Designing a nanobody against a bacterial MIP18 family-like protein

A lone tryptophan sits in a loop of the binding site, sharing the surface with leucines, prolines and several acidic side chains. It belongs to our target, a bacterial MIP18 family-like domain-containing protein.

Target sequence: MSETLEMKPASEEELREALYDVVDPELGIDVVNLGLIYGIHIDDSNVATIDMTLTSAACPLTDVIEDQAKSATDGLVSELRINWVWMPPWGPDKITDDGREQLRALGFNV

Starting nanobody (VHH): QVQLQESGGGLVQAGGSLRLSCAASGTTDSIYAEGWYRQAPGKERELVAGIVLGGLTRYADSVKGRFTISRDNAKNTVYLQMNSLKPEDTAVYYCAVKDLSADRPGEFEIYWGQGTQVTVSS

Structure prediction before any mutation:
Amino acid sequence: MSETLEMKPASEEELREALYDVVDPELGIDVVNLGLIYGIHIDDSNVATIDMTLTSAACPLTDVIEDQAKSATDGLVSELRINWVWMPPWGPDKITDDGREQLRALGFNV
Amino acid sequence: QVQLQESGGGLVQAGGSLRLSCAASGTTDSIYAEGWYRQAPGKERELVAGIVLGGLTRYADSVKGRFTISRDNAKNTVYLQMNSLKPEDTAVYYCAVKDLSADRPGEFEIYWGQGTQVTVSS
């Protein structure tokens, strides 16, 4: 956990660390290792906006992910917002080495 | 609500090939995962191959290197290419989809096809 002195706004690093608790409910693998985070932004009011993707804009998983992200960042930011983005399209090349290892343990050929 | 129709099963000699198809219809815009399962007489239904996250595939150890799952998004159809078939592959093959539940957030509804018989003779 990155050390933040009291009363300071959240950092991108602290938010990224919190997002490891946000998981795909089928895989149980976090959105960071799956390569779904395209950006993290924090404004002067300590409002965080996460640029995040999924494989489809119609995917109902967005509500589940938003709920998890808000819970995971509770106490770090005044508000969490998800900006769903679809460009560039997500592909398996975005998965981290740790994400690939976890997927291989589940039987995926990555 | 999703309806699934499998096709492509049949009788084949060991070493042969079959291609199964599963066409999905109905409300398909929230399908998250698709897969093929099989059930041999006296055994429990087991996962054969799956697709998740729009492109990641996985296989049972017993079929790796012989079976390939694929998806045609334009046709809402999932395929299972089965090569080098063995008598042990004899089973009823079911396609299945996982659709995110509208009533139970974070949970999936699973829809099954009726099944297609694959019989591999020695």

All structures and effects on binding described here are computed, and none is measured in a laboratory. Residues are numbered sequentially along each chain, with no antibody scheme. Each candidate makes swaps in the reference, the best design so far, and those swaps carry forward only if it becomes the new reference.

1. Problem: How do D29E and Y32Q affect recognition of the target? Solution: Predicted recognition suffers. In CDR1, Tyr32 hydrogen-bonds to target Asp24 and rests against Glu26 and Leu61, while binder Asp29 only grazes target Ala58. The candidate cannot be placed reliably, and losing the well-connected ring is the likelier cause.

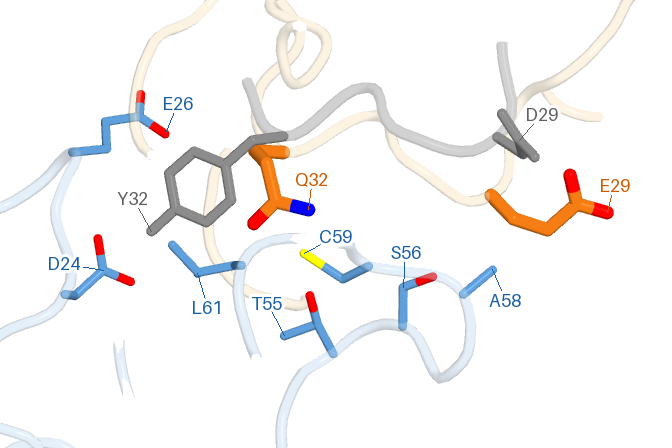
Y32Q and D29E near target Asp24, Glu26 and Leu61, with old side chains gray, new ones orange and target residues blue. The close-ups each come from a single predicted structure, whose polar contacts are dashed; the text follows the consensus of the predictions, so the two can differ.

2. Problem: What do L56I, R58F, K98R and F108Y do to binding? Solution: They weaken it in the prediction. Leu56 in CDR2 nestles among target Trp90, Pro92, Ile95, Leu103 and Phe108, and binder Arg58 hydrogen-bonds to the backbone of target Leu106. In CDR3, Lys98 forms a salt bridge with target Glu26, which the binder's own Phe108 also touches. With no dependable new structure, the blame cannot be divided.

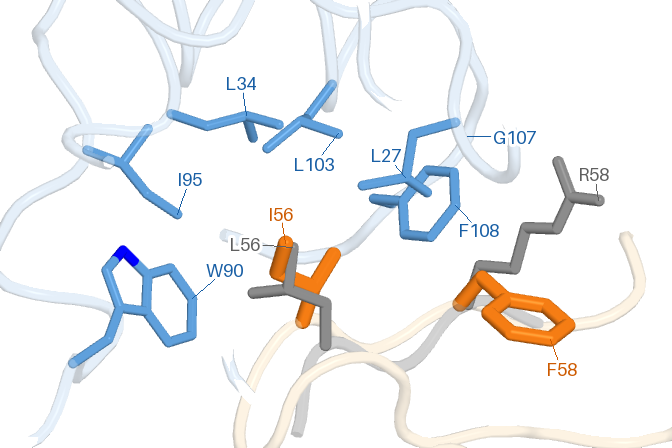
L56I and R58F beside target Trp90, Ile95, Leu103 and Phe108.

3. Problem: How would binding shift if the binder took on S30F and R58D? Solution: It is predicted to weaken. Binder Ser30 lies against target Pro60, where a large ring may not fit, and aspartate at 58 lacks arginine's reach and hydrogen-bond donors. Both are guesses, since the candidate's placement is uncertain.

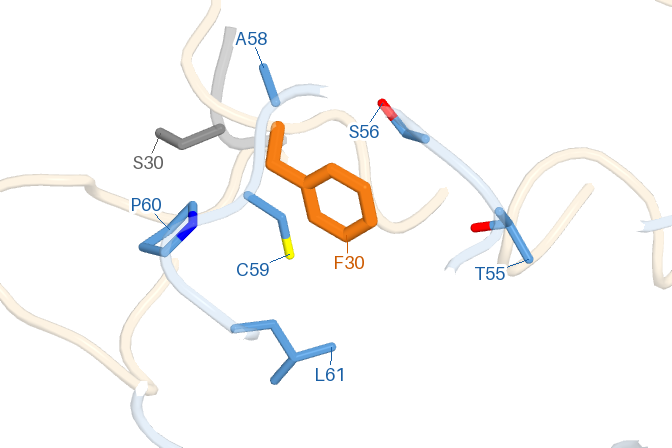
S30F near target Cys59, Pro60 and Leu61.

4. Problem: Do G54E and R58E make this a better binder? Solution: No, a worse one by prediction, with no clear binding mode. Binder Gly54 only brushes target Thr55, while Arg58 engages target Leu106 and Phe108. Two new negative charges may be unwelcome near target Glu26.

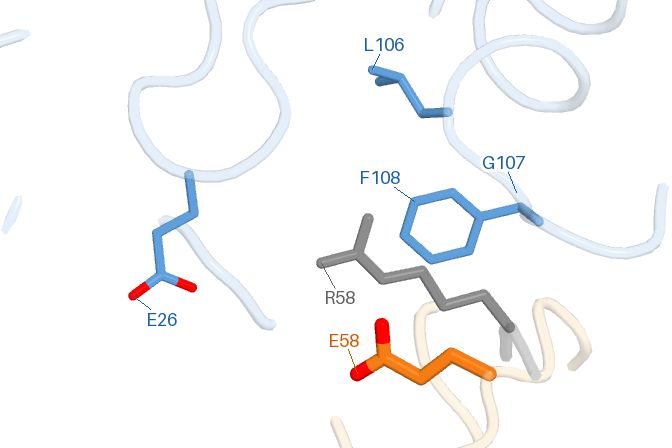
R58E with target Glu26, Leu106, Gly107 and Phe108.

5. Problem: What is the effect of Y32K and T57L on recognition? Solution: Modelled recognition declines, and no trustworthy complex emerges. Binder Thr57 pairs with target Asn109 through backbone atoms, which leucine also has. Suspicion therefore falls on binder position 32, where a positive charge may not make up for the ring, even beside target Asp24 and Glu26.

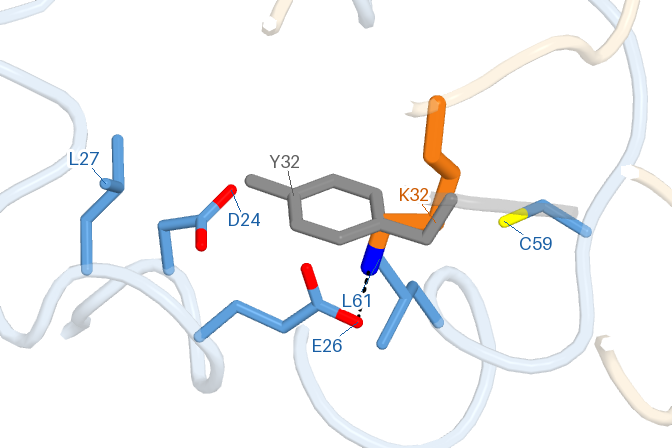
Y32K near target Asp24, Glu26 and Leu61.

6. Problem: What do S30V and L56Y do to binding? Solution: They weaken computed binding and leave the geometry unresolved. Valine adds bulk where Ser30 meets target Pro60. Tyrosine brings a hydroxyl to the greasy patch around target Ile95 and Leu103, where burying it could be costly.

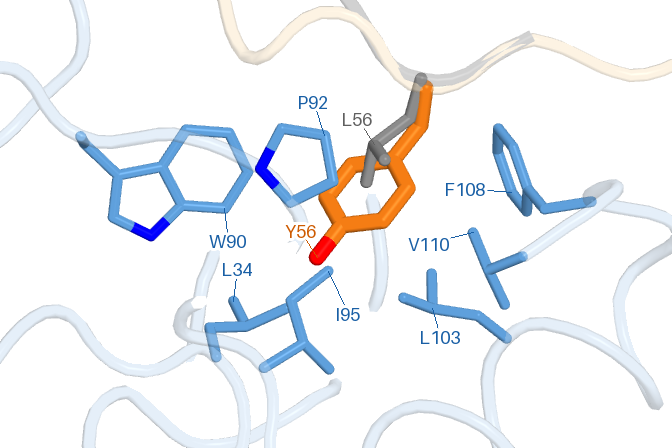
L56Y laid onto the earlier design's pose, among target Trp90, Ile95, Leu103 and Phe108.

7. Problem: How would binding shift with G54Q, L56V, R58Y and K98N? Solution: It is expected to weaken. No credible pose is available, but valine probably fills less of the hydrophobic patch than Leu56, tyrosine may miss Arg58's bond to target Leu106, and asparagine cannot reproduce Lys98's salt bridge to target Glu26.

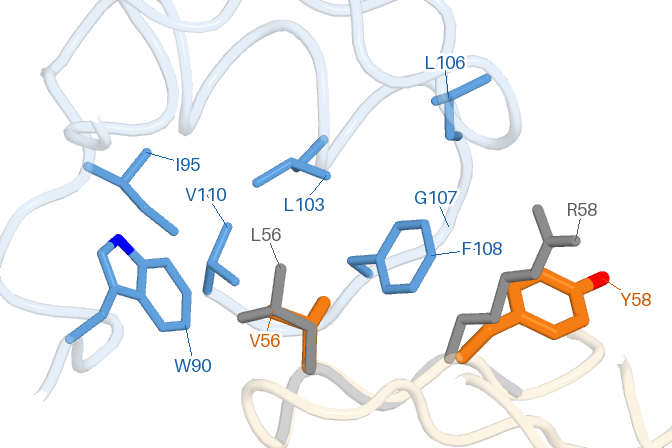
L56V and R58Y laid onto the earlier design's pose, near target Trp90, Leu106 and Phe108.

8. Problem: Do L53M and R104S make this a better binder? Solution: Yes, a far better one in the prediction, and it becomes the reference. Leu53 in CDR2 leans on target Thr55 and Trp90, whereas Met53 lies against Ala58 and Cys59 and makes a backbone hydrogen bond to Glu26. The pose shifts: binder Tyr32 gains target Pro25 and Pro60 but loses its bond to Asp24. Binder position 104 has no lasting contact either way, so flexible methionine is the likelier contributor, though neither swap is tested alone.

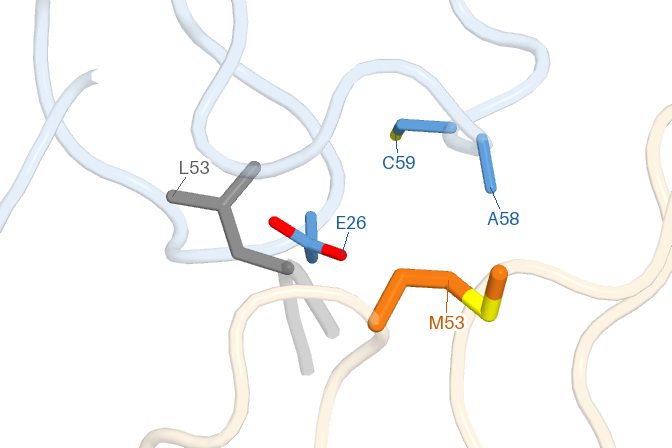
L53M with target Glu26, Ala58 and Cys59, the old binder laid onto the new pose.

9. Problem: How do M53R, G54Q, Y59S and G106Q affect recognition? Solution: Predicted recognition suffers. Binder Arg53 hydrogen-bonds to target Ser56, Gln54 meets target Thr55 and Trp90, and Gln106 meets target Val64. However, Met53's packing disappears, as do the backbone hydrogen bonds from binder positions 53 and 54 to target Glu26 and from 59 to target Gly107. The gains apparently do not cover the losses.

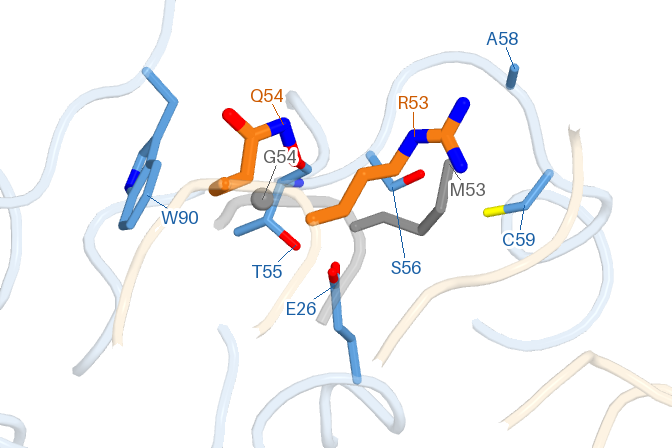
M53R and G54Q near target Glu26, Thr55, Ser56 and Trp90.

10. Problem: What do Y32R, G54A, T57S and G106Y do to binding? Solution: They greatly weaken modelled binding, leaving no reliable arrangement. The swaps remove Tyr32's ring from target Pro25, Glu26, Pro60 and Leu61, and add a methyl where binder Gly54 bonds to target Glu26. Either could hurt, though the changes facing target Asn109 and Val64 cannot be excluded.

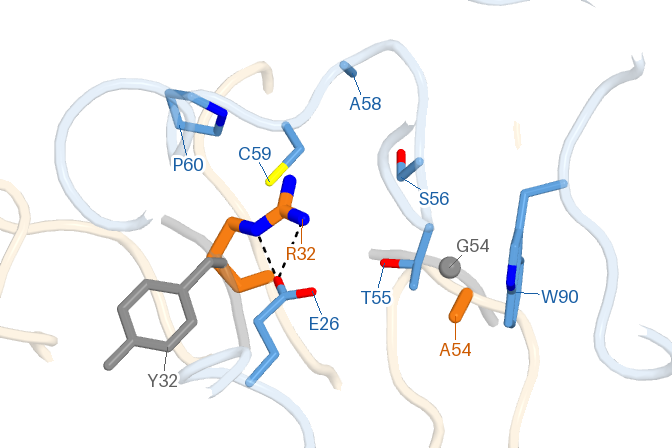
Y32R and G54A near target Glu26, Thr55, Pro60 and Trp90.

11. Problem: How would binding shift with D29N, S30T, V52I and L56F? Solution: It is predicted to weaken sharply. Binder Asp29 and Ser30 only skim target Pro60, whereas Val52 and Leu56 both press on target Leu27 and Phe108. Enlarging both neighbours together may crowd that surface, but the new complex is too uncertain to tell.

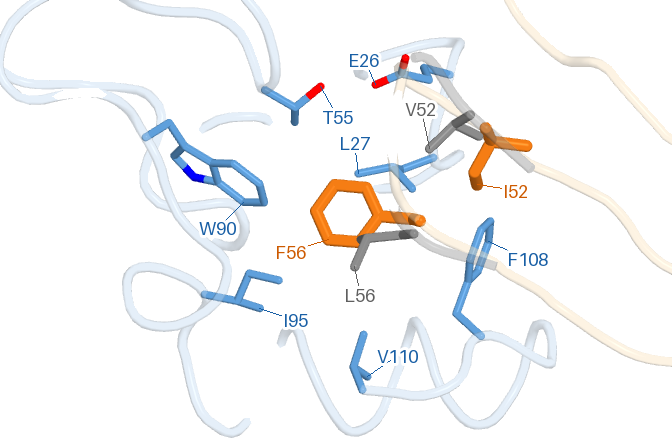
L56F and V52I laid onto the earlier design's pose, beside target Leu27, Trp90 and Phe108.

12. Problem: Do Y32W, G55F, L56F and E107G make this a better binder? Solution: Yes, by a wide predicted margin, and all four enter the reference. Trp32 keeps tyrosine's packing and restores a hydrogen bond to target Asp24. Phe55 covers target Thr55, Trp90 and Pro92, where glycine has no stable contact. Phe56 leaves target Pro92 but adds Leu34, Trp90, Ile95 and Leu103. Binder position 107 stays out of steady contact, and Met53 moves its backbone bond from target Glu26 to Thr55. Burying more nonpolar surface plausibly explains the gain. Notice that L56F also appears in candidate 11, so the accompanying swaps matter.

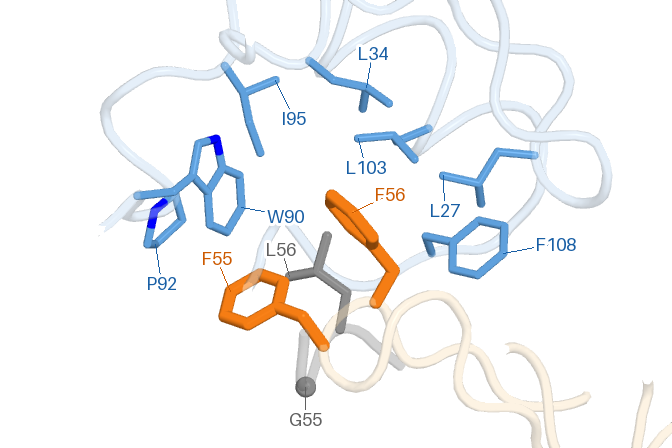
L56F and G55F among target Leu27, Leu34, Trp90, Pro92 and Phe108.

13. Problem: What is the effect of F56Y and R58F on recognition? Solution: Computed recognition falls steeply, with no convincing pose. Tyrosine adds a polar group to Phe56's hydrophobic surroundings. Phenylalanine at 58 can supply neither arginine's salt bridge to target Glu26 nor its hydrogen bond to target Leu106. Both may contribute.

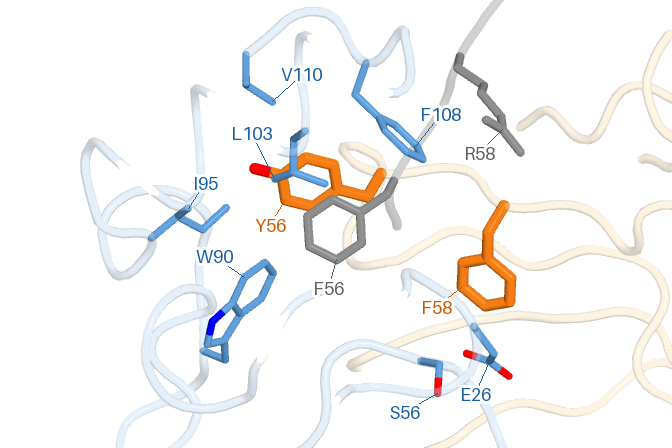
F56Y and R58F near target Glu26, Trp90, Ile95 and Phe108.

14. Problem: What do R58T and L100M do to binding? Solution: They weaken predicted binding considerably. Thr58 still touches target Phe108 and bonds to the backbone of Gly107, but the Glu26 salt bridge and Leu106 bond are gone. In CDR3, Met100 keeps leucine's contacts with target Pro60 and Val64 but loses Leu61. Binder Trp32 also loses its bond to target Asp24, so a looser hold on the acidic loop may be responsible.

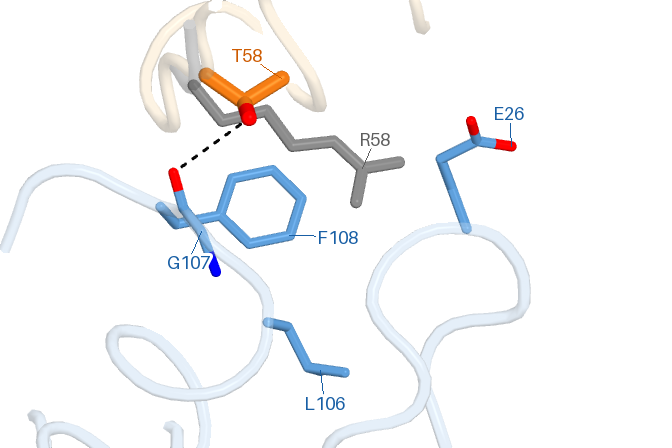
R58T with target Glu26, Leu106, Gly107 and Phe108.

15. Problem: How would binding shift with I31L and F56W? Solution: It is expected to become much weaker, and the binder finds no definite placement. Binder Ile31 hardly reaches target Pro60, whereas Phe56 is surrounded by hydrophobic target side chains. Tryptophan may be too large for that pocket.

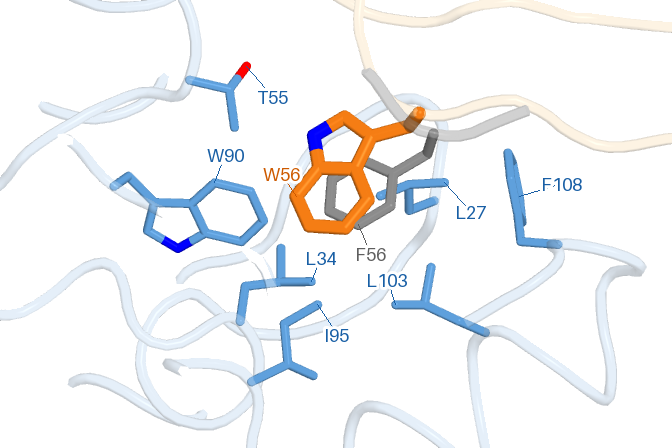
F56W among target Leu27, Leu34, Trp90, Ile95 and Phe108.

16. Problem: Do V52I and Y59H make this a better binder? Solution: No, a far worse one as modelled. Ile52 touches target Glu26, Leu27 and Phe108 just as valine does, and His59, like tyrosine, only grazes target Gly107. The contacts do not explain the drop.

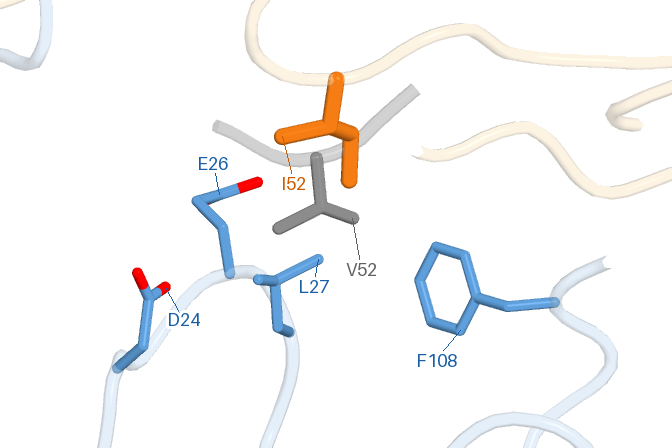
V52I beside target Asp24, Glu26, Leu27 and Phe108.

17. Problem: How do D29F and P105S affect recognition? Solution: Predicted recognition improves, and this candidate becomes the reference. Binder position 29 still only brushes target Pro60, and 105 has no persistent contact, but neighbouring Ser104 now rests on target Asp63. Removing proline may let CDR3 settle, or removing a negative charge may suit this acidic site.

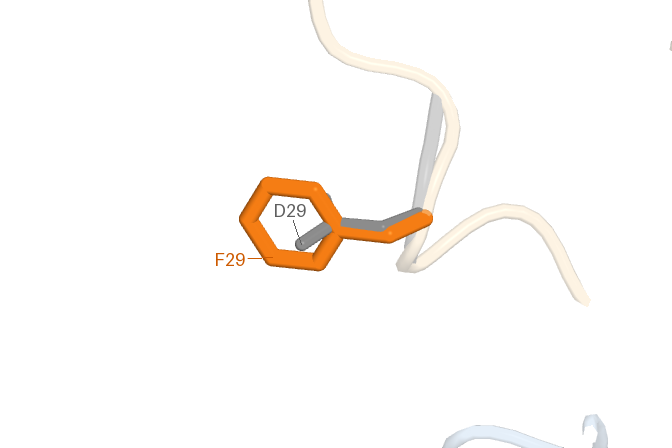
D29F, with no target residue close enough to be drawn.

18. Problem: What do V52A and L100Y do to binding? Solution: They weaken computed binding severely. Ala52 keeps target Leu27 and Phe108 but no longer reaches Glu26. Tyr100 leaves leucine's site on target Pro60, Leu61 and Val64 for Pro25 and Glu26, both of which binder Trp32 loses. The new ring may be displacing the tryptophan.

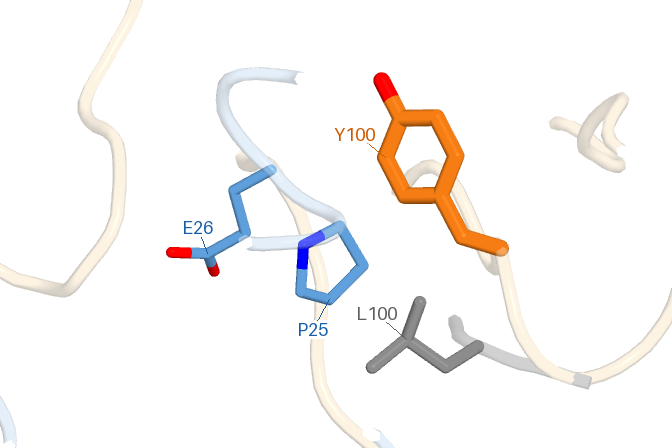
L100Y near target Pro25 and Glu26, the old binder laid onto the new pose.

The best design overall is candidate 17, which carries D29F, Y32W, L53M, G55F, L56F, R104S, P105S and E107G. It is predicted to bind far better than the starting nanobody, with a confidently modelled interface.

Final sequence: QVQLQESGGGLVQAGGSLRLSCAASGTTFSIWAEGWYRQAPGKERELVAGIVMGFFTRYADSVKGRFTISRDNAKNTVYLQMNSLKPEDTAVYYCAVKDLSADSSGGFEIYWGQGTQVTVSS

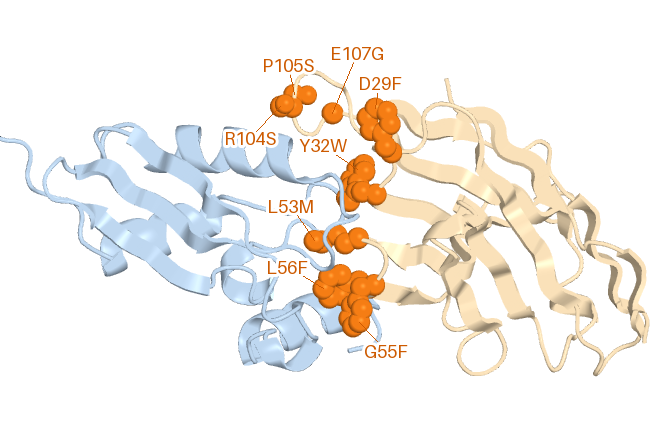
The whole final complex, with the target pale blue, the binder pale orange and side chains that differ from the start as orange spheres.

The predictions favor a binder whose CDR2 covers the target's hydrophobic surface. Phenylalanine at 56 fits among target Leu27, Leu34, Trp90, Ile95, Leu103, Phe108 and Val110, and another at 55 lies over target Trp90 and Pro92. Alongside them, the favored residues are a compact valine at 52 and a flexible methionine at 53, while the backbone at 57 pairs with target Asn109.

At the acidic loop, the predictions favor an aromatic hydrogen-bond donor at binder position 32 for target Asp24, with binder Arg58 and Lys98 forming salt bridges to target Glu26. In CDR3, leucine at 100 covers target Pro60, Leu61 and Val64, and serine at 104 meets target Asp63 and Asp67.

Because swaps always come in groups, each preference is an inference. Within that limit, the predictions argue against replacing binder Arg58, giving up the ring at 32, adding a side chain at 54, resizing Val52 or exchanging Leu100, and against beta-branched, hydroxyl-bearing or oversized side chains at 56.